# Nanobody designs against a Phocaeicola vulgatus metallo-beta-lactamase domain protein

## The starting design

The starting design was a 125-residue nanobody (VHH) modelled against a metallo-beta-lactamase domain-containing protein from Phocaeicola vulgatus. Every structure described here, and every gain or loss in binding, was computed rather than measured.

Target sequence: MHAILNTFKSGVGDCVFMRLIKDDATFSIMIDCGKYTPEINLFIKEKLHKHIDLLIVTHIDDDHINGVCEMLIAMPEITIGKIFYNCYQLLSGEGAF

Starting nanobody: QVQLQESGGGTVQPGGSLKLSCSAAPEITGRIRKMGWFRQAPGQEREFVAGITLASGDTYYADSVKGRFTISRDNAMNAVYLQMNSVKAEDTAVYYCAALDSYLSFREEGNYAYWGQGTQVTVSS

Folding the sequences together gives this model.
């Protein structure tokens, strides 16, 4: 098993992807995204085949979530397995799992 | 409600051929990424037979069927096929179509989000 890490510059917050690869299987992870760019759009289309197994949003501020929102608008056909997020207004409870 | 529907099962002589089909319901076709076939003979555990990644067309086979079975896809018809050639008595089983909504491994039953109800294949002389 090996891992591939891709970090994309966004100016206000990075967009990070990880793929865990073993034999015929790939597990894809997206961690935050400050800005959704054409480069990120092409990466998701061609390398992730419009699927993310795990989306992690560490904070709900613009530096971490804006690109995720832009992604969902630009690529409404994307499929996402699970989303983990941290919301300050809901920190007395756990985030969605 | 049936999300995957198998067809094409039946009786075939040893050395013969049979083609199984699996159709995905329209409401799931946008979510599926990989499709596979499993089989279960009486008194045996269900085993992986063959799988295909829909986007790339890459195929994977169990050793016991390699060279005899071929999995293929028809993305326009939302269908996957299993061509069974040179069948043997040990190929007698209920064949299940299954689909993943991820790129996880074909070989793990727990990775599959959708399962068909199965179609019987009987190899008898």
């Amino acid at each position: 098993m090996h891992a591939i890490l891709n970090t994309f510059k966004s100016g206000v917050g990075d967009c990070v992807f990880m793929r865990l690869i073993k034999d015929d299987a790939t597990f894809s992870i997206m961690i935050d995204c400050g800005k959704y760019t054409p480069e990120i759009n092409l990466f998701i289309k061609e390398k992730l085949h419009k699927h993310i197994d795990l989306l992690i949003v560490t904070h709900i501020d613009d530096d971490h979530i804006n690109g995720v929102c832009e992604m969902l608008i630009a690529m409404p056909e994307i499929t996402i397995g699970k989303i983990f997020y941290n919301c300050y207004q809901l920190l007395s409870g756990e985030g969605a799992f | 409600q049936v999300q995957l529907q198998e067809s094409g099962g039946g009786t075939v002589q040893p050395g013969g051929s049979l083609k199984l089909s699996c159709s995905a319901a329209p409401e799931i076709t946008g979510r599926i990424r990989k499709m596979g076939w499993f089989r279960q003979a009486p008194g045996q555990e269900r085993e992986f037979v063959a799988g295909i990644t829909l986007a790339s067309g890459d195929t994977y086979y169990a050793d016991s069927v390699k060279g005899r079975f071929t999995i293929s896809r028809d993305n326009a018809m939302n269908a996957v096929y299993l061509q069974m050639n040179s069948v043997k008595a040990e190929d007698t089983a209920v064949y299940y179509c299954a689909a993943l909504d991820s790129y996880l491994s074909f070989r793990e039953e727990g990775n599959y989000a959708y399962w068909g109800q199965g179609t019987q294949v009987t190899v008898s002389s």

Residues are numbered sequentially along each chain, without an antibody numbering scheme.

The nanobody sat across target residues D24 to T26 and a nearby loop carrying H49, K50 and H51. From CDR1, R33 hydrogen-bonded to the target's K50 backbone and to T79, while K34 made a salt bridge with target D24 and a hydrogen bond to its backbone. Y60 in CDR2 rested against the same aspartate.

In CDR3, S102 leaned on target H51, and Y103 paired backbone to backbone with target T26 while packing against T26, H49 and H51. S105 and the backbone of F106 hydrogen-bonded to target D24, which F106 also lay against.

Each design below was built on the best one so far, called the reference, and compared with it. Swaps always refer to nanobody residues.

## Y103F + F106L

The first design carried Y103F + F106L, and its predicted binding was weaker than that of the reference. Both swaps were in CDR3. The first removed the hydroxyl from the ring lying against target T26, H49 and H51, and the second put a branched aliphatic side chain in place of the ring on target D24. The variant could not be placed on the target with confidence, so its contacts were unknown and neither swap could be singled out. The starting design remained the reference.

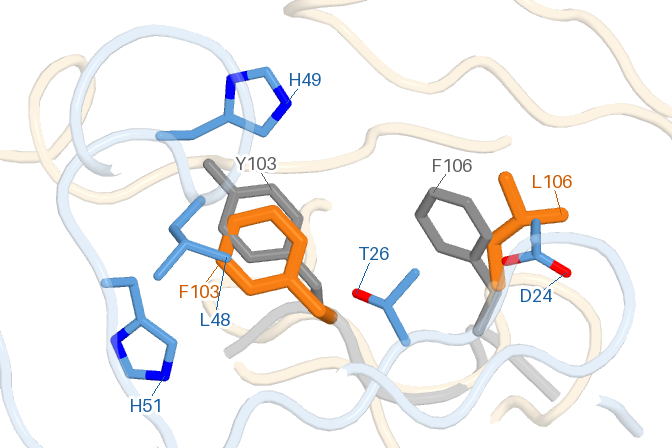
Y103F + F106L near target D24, T26, H49 and H51, with old side chains in gray, new ones in orange and target residues in blue. The close-ups each come from a single predicted structure, whose polar contacts are dashed; a bond that most other predictions lack is treated as absent in the text.

## S102R + F106H

Relative to the reference, S102R + F106H made the predicted interaction much weaker. S102 had been a small residue tucked against target H51, and arginine is long and positively charged. Histidine kept a ring at position 106 but made it more polar. Crowding beside H51 or poorer packing on target D24 could have been responsible, but no reliable complex emerged to tell them apart. Both swaps were dropped.

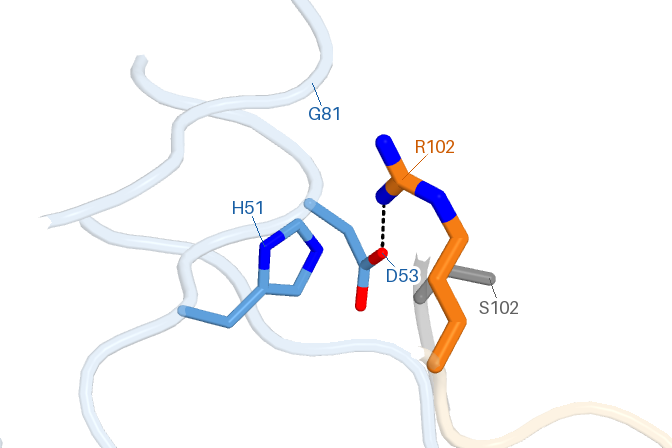
S102R with target H51, D53 and G81.

## S102L + Y103H

Once S102L + Y103H was introduced, the nanobody became a far weaker binder in the prediction. These neighbouring CDR3 residues had both touched target H51. Leucine added nonpolar bulk at 102, while histidine offered a smaller, more polar ring than tyrosine for covering target T26, H49 and H51. The pair may have spoiled the fit around the target's histidines, although the binding geometry was too uncertain to show this. The reference was unchanged.

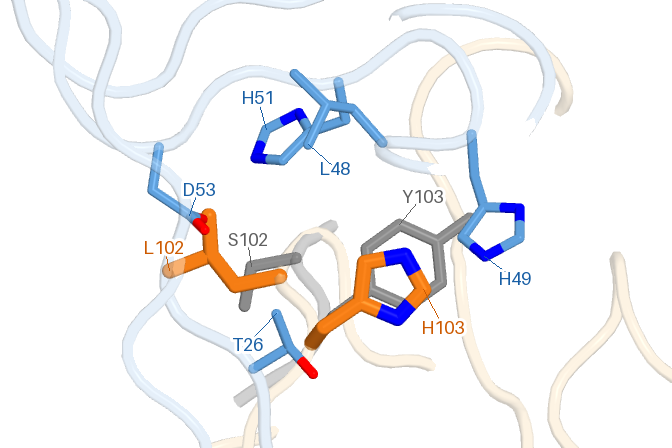
S102L + Y103H beside target T26, H49, H51 and D53.

## F106L

With F106L alone in place, the design underperformed the reference in computed binding, and its position on the target was unresolved. F106 had packed against target D24 and hydrogen-bonded to it through the backbone. Leucine has the same backbone groups, so the cost presumably came from the shape of the side chain within this version of CDR3. This swap was enough to give a setback like that of Y103F + F106L, which left the effect of Y103F unclear. The design was set aside.

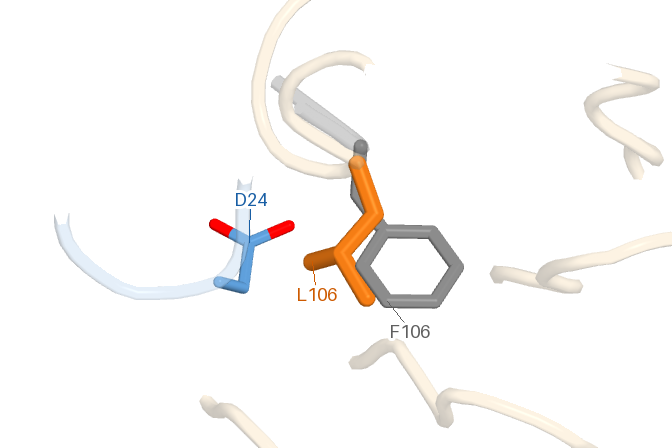
F106L next to target D24.

## Y103H + L104T

Introducing Y103H + L104T sharply lowered predicted binding, and the model gave no dependable placement. In the reference, L104 only brushed target D24 through F27, whereas Y103 made extensive contact. Threonine is smaller and more polar than leucine, and its branch close to the backbone can alter a loop's shape. Both designs containing Y103H had fared very badly, which suggested that the tyrosine mattered, though each carried a second swap. Neither swap was kept.

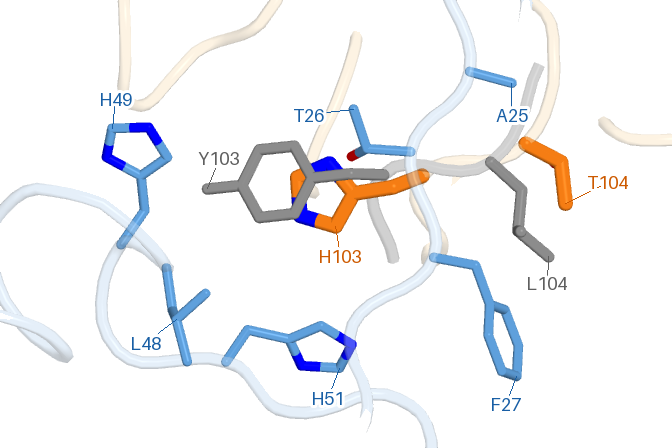
Y103H + L104T with target A25, T26, F27, H49 and H51.

## R33K + S102R

For the R33K + S102R design, computed binding was far weaker than that of the reference. R33 in CDR1 had linked the target's K50 backbone and T79. Lysine keeps the charge but lacks the broad guanidinium group that lets arginine reach several acceptors at once. However, S102R again put a long side chain by target H51 and had already appeared in a poor design. With no trustworthy structure for the variant, the loss could not be assigned to either swap, and both were discarded.

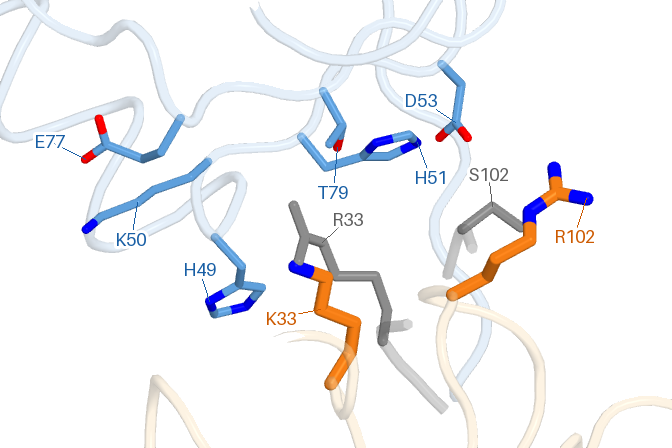
R33K + S102R near target K50, H51, D53 and T79.

## L104A + F106L

Compared with the reference, L104A + F106L made the modelled interaction stronger. A104 still grazed target D24, A25 and T26 but no longer reached F27. L106 kept the backbone hydrogen bond to target D24, without the packing that phenylalanine had supplied.

Since F106L alone had been unfavorable, it was L104A that made the difference in this pairing. No new contact explained the gain, but a small side chain at 104 may have let CDR3 settle more easily along the target strand. This design became the reference.

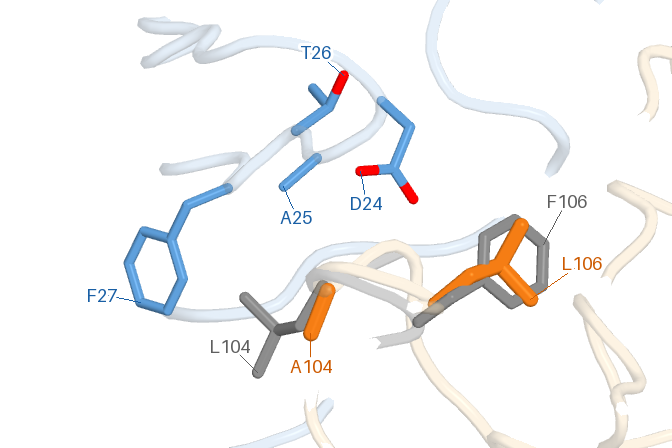
L104A + F106L along target D24, A25, T26 and F27.

## G30Y + A104F

Once G30Y + A104F was added, the design was predicted to bind much more weakly, with no well-defined docking position. G30 in CDR1 had made no consistent contact with the target, but replacing a glycine can restrict the shapes a loop adopts. A104F placed a large ring where alanine had just skimmed target D24 to T26. The result fitted the idea of limited room at 104, although G30Y could also have caused it. The reference kept G30 and A104.

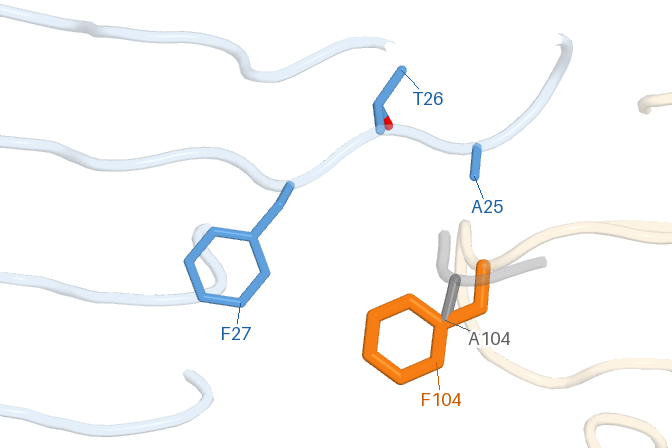
A104F beside target A25, T26 and F27.

## S56D + D101L

With S56D + D101L in place, the design outperformed the reference in predicted binding. Position 56 in CDR2 had no stable target contact as either serine or aspartate, and position 101 in CDR3 touched target H51 only lightly before and after. Together the swaps moved a negative charge from one loop to another, which might have changed loop shape or electrostatics. The contacts did not account for the gain, and both swaps were carried forward.

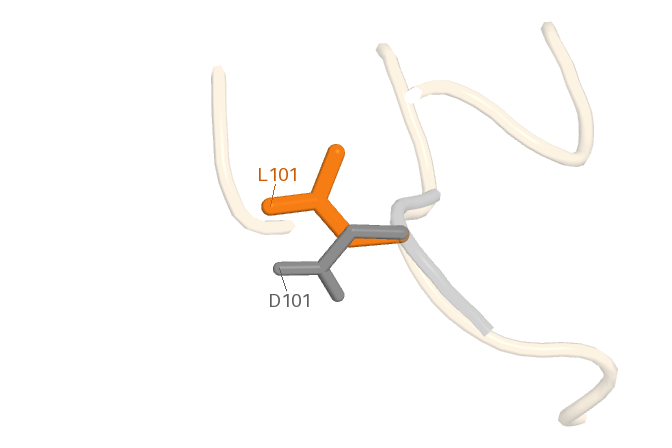
D101L, with no target residue close enough to be drawn.

## S102N

Introducing S102N raised computed binding. In the reference at this stage, S102 made only glancing contact with target H51 and D53, whereas N102 packed against H51. Asparagine is somewhat longer than serine and ends in a flat, neutral amide, which plausibly suited the histidine ring without the length of arginine or the nonpolar bulk of leucine. As the only swap, it could be credited with the gain, and it joined the reference.

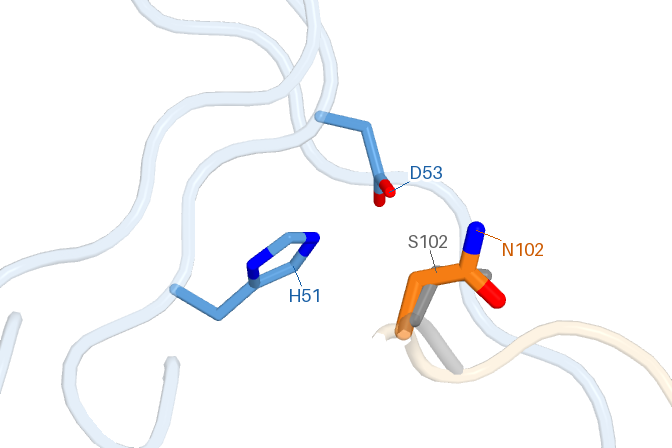
S102N with target H51 and D53.

## N102T + A104L

The N102T + A104L design had much weaker predicted binding than the reference. T102 fell back to slight contact with target H51 and D53, giving up the packing that asparagine had made. L104 packed against target F27, but this added hydrophobic contact did not rescue the design. The pair undid both the amide at 102 and the small side chain at 104, so either or both could have contributed. The reference retained N102 and A104.

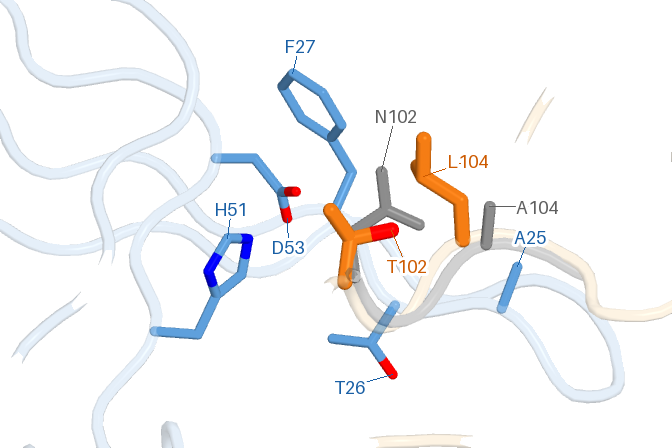
N102T + A104L among target A25, T26, F27, H51 and D53.

## T53I + L100M

Against the reference, T53I + L100M strengthened the predicted interaction. In CDR2, the nanobody's T53 had made no lasting target contact, and isoleucine just reached target D24. Position 100 in CDR3 remained without a steady contact as methionine. Elsewhere, L106 now packed against target D24, while S105 lost its hydrogen bond to that residue.

The swaps may have adjusted the nanobody's own packing and so shifted CDR3 around the aspartate. Their separate effects were unknown, and both entered the reference.

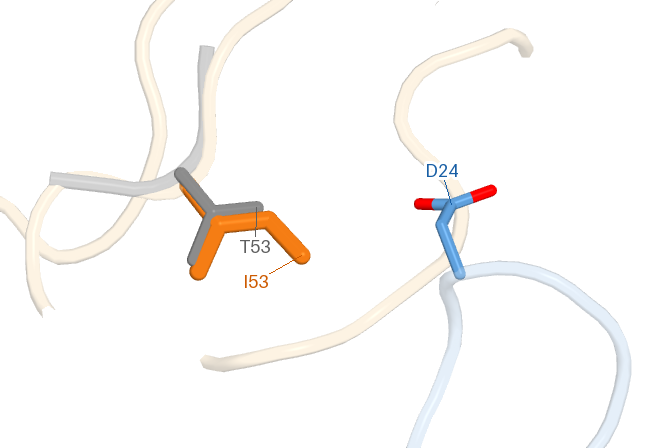
T53I near target D24.

## R33Y + L106F

With the addition of R33Y + L106F, the nanobody became a much weaker binder in the model. By this point, R33 hydrogen-bonded to the target's H49 backbone as well as to the K50 backbone and T79. Y33 kept the bonds to K50 and T79 and packed on target H51, but lost the bond to H49 and the positive charge. F106 made the same kinds of contact with target D24 as L106 had.

The contacts therefore pointed toward the loss of arginine, although a poor fit of phenylalanine in the altered CDR3 could not be excluded. Neither swap was adopted.

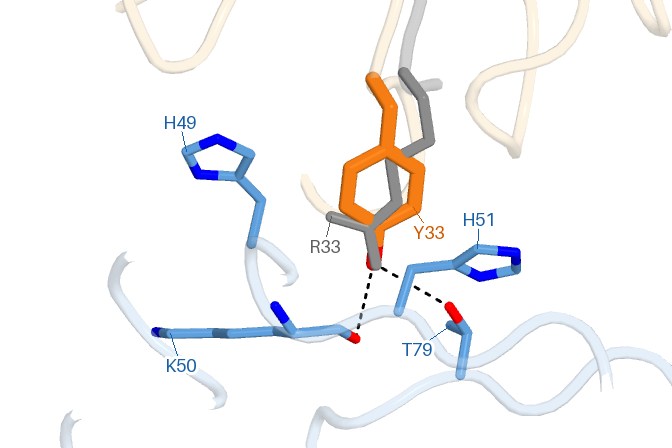
R33Y with target H49, K50, H51 and T79.

## L101I + S105G

With L101I + S105G, the design fell short of the reference in computed binding. Contacts at these CDR3 positions were faint before and after, with 101 near target H51 and 105 near target D24 and A25. The visible change lay in CDR1, where R33 lost its hydrogen bond to the target's H49 backbone. A more flexible glycine or a differently branched side chain at 101 may have shifted how the nanobody sat. The reference stayed as it was.

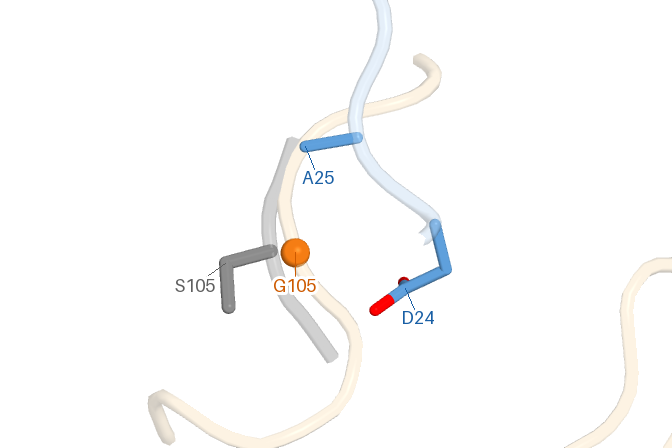
S105G beside target D24 and A25.

## Y60M

Introducing Y60M lowered predicted binding. This CDR2 position packed against target D24 as both tyrosine and methionine, so the contacts alone did not explain the drop. A rigid ring with a polar hydroxyl may be a better neighbour for an aspartate than a flexible, nonpolar chain. Y60 was retained.

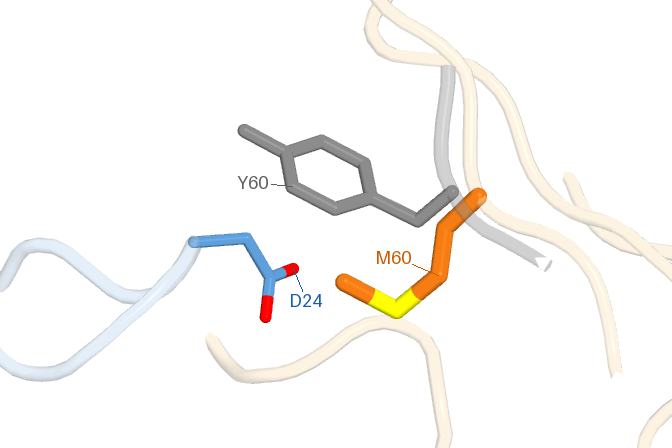
Y60M against target D24.

## R33Q + Y60S

The R33Q + Y60S design was computed to bind far more weakly than the reference, and it had no convincing orientation on the target. Glutamine is shorter than arginine and uncharged, so it was probably less able to span the target's H49 and K50 backbone and T79. Serine removed the ring that had rested on target D24. Both sides of the interface were changed together, leaving each swap's share unknown, and neither was kept.

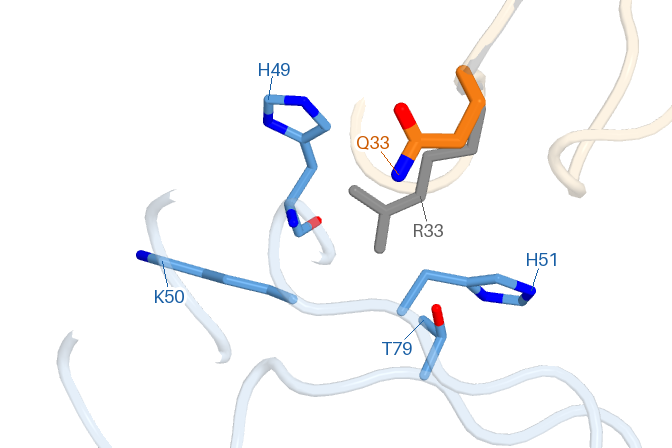
R33Q laid onto the earlier design's pose, with target H49, K50, H51 and T79.

## The final design

The best design overall was the reference established by T53I + L100M. It carried T53I + S56D + L100M + D101L + S102N + L104A + F106L and was predicted to bind far better than the start, with moderate confidence in the modelled interface.

Final nanobody: QVQLQESGGGTVQPGGSLKLSCSAAPEITGRIRKMGWFRQAPGQEREFVAGIILADGDTYYADSVKGRFTISRDNAMNAVYLQMNSVKAEDTAVYYCAAMLNYASLREEGNYAYWGQGTQVTVSS

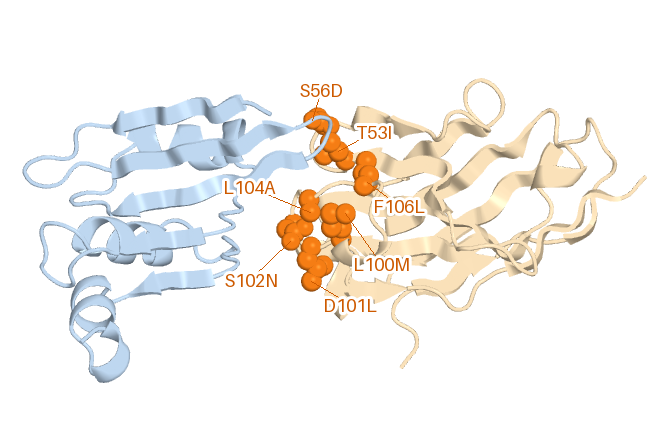
The whole final complex, with the target in pale blue, the nanobody in pale orange and side chains that differ from the start as orange spheres.

## What the predictions favor for this target

The predictions favored a binder that surrounded target D24. In the final design, the nanobody's K34 supplied a salt bridge and a hydrogen bond to the aspartate's backbone, though it was never varied. Y60 packed against the aspartate and did better than methionine. L106 added packing and a backbone hydrogen bond, but leucine there was part of a gain only when paired with A104.

At the target's H49 to H51 loop, the favored partners were arginine at nanobody position 33, which reached the backbone and target T79, and a compact polar amide at 102 against H51. Y103 joined the two patches by pairing with the backbone of target T26 and lying against both histidines, while the nanobody's A55 also packed on H49.

The predictions argued against bulk at 104, long or nonpolar side chains at 102, and replacing R33 or Y103, although most of that evidence came from paired swaps. They also favored some changes with little direct target contact, so the shape of the nanobody's loops probably mattered alongside the side chains that touched the target.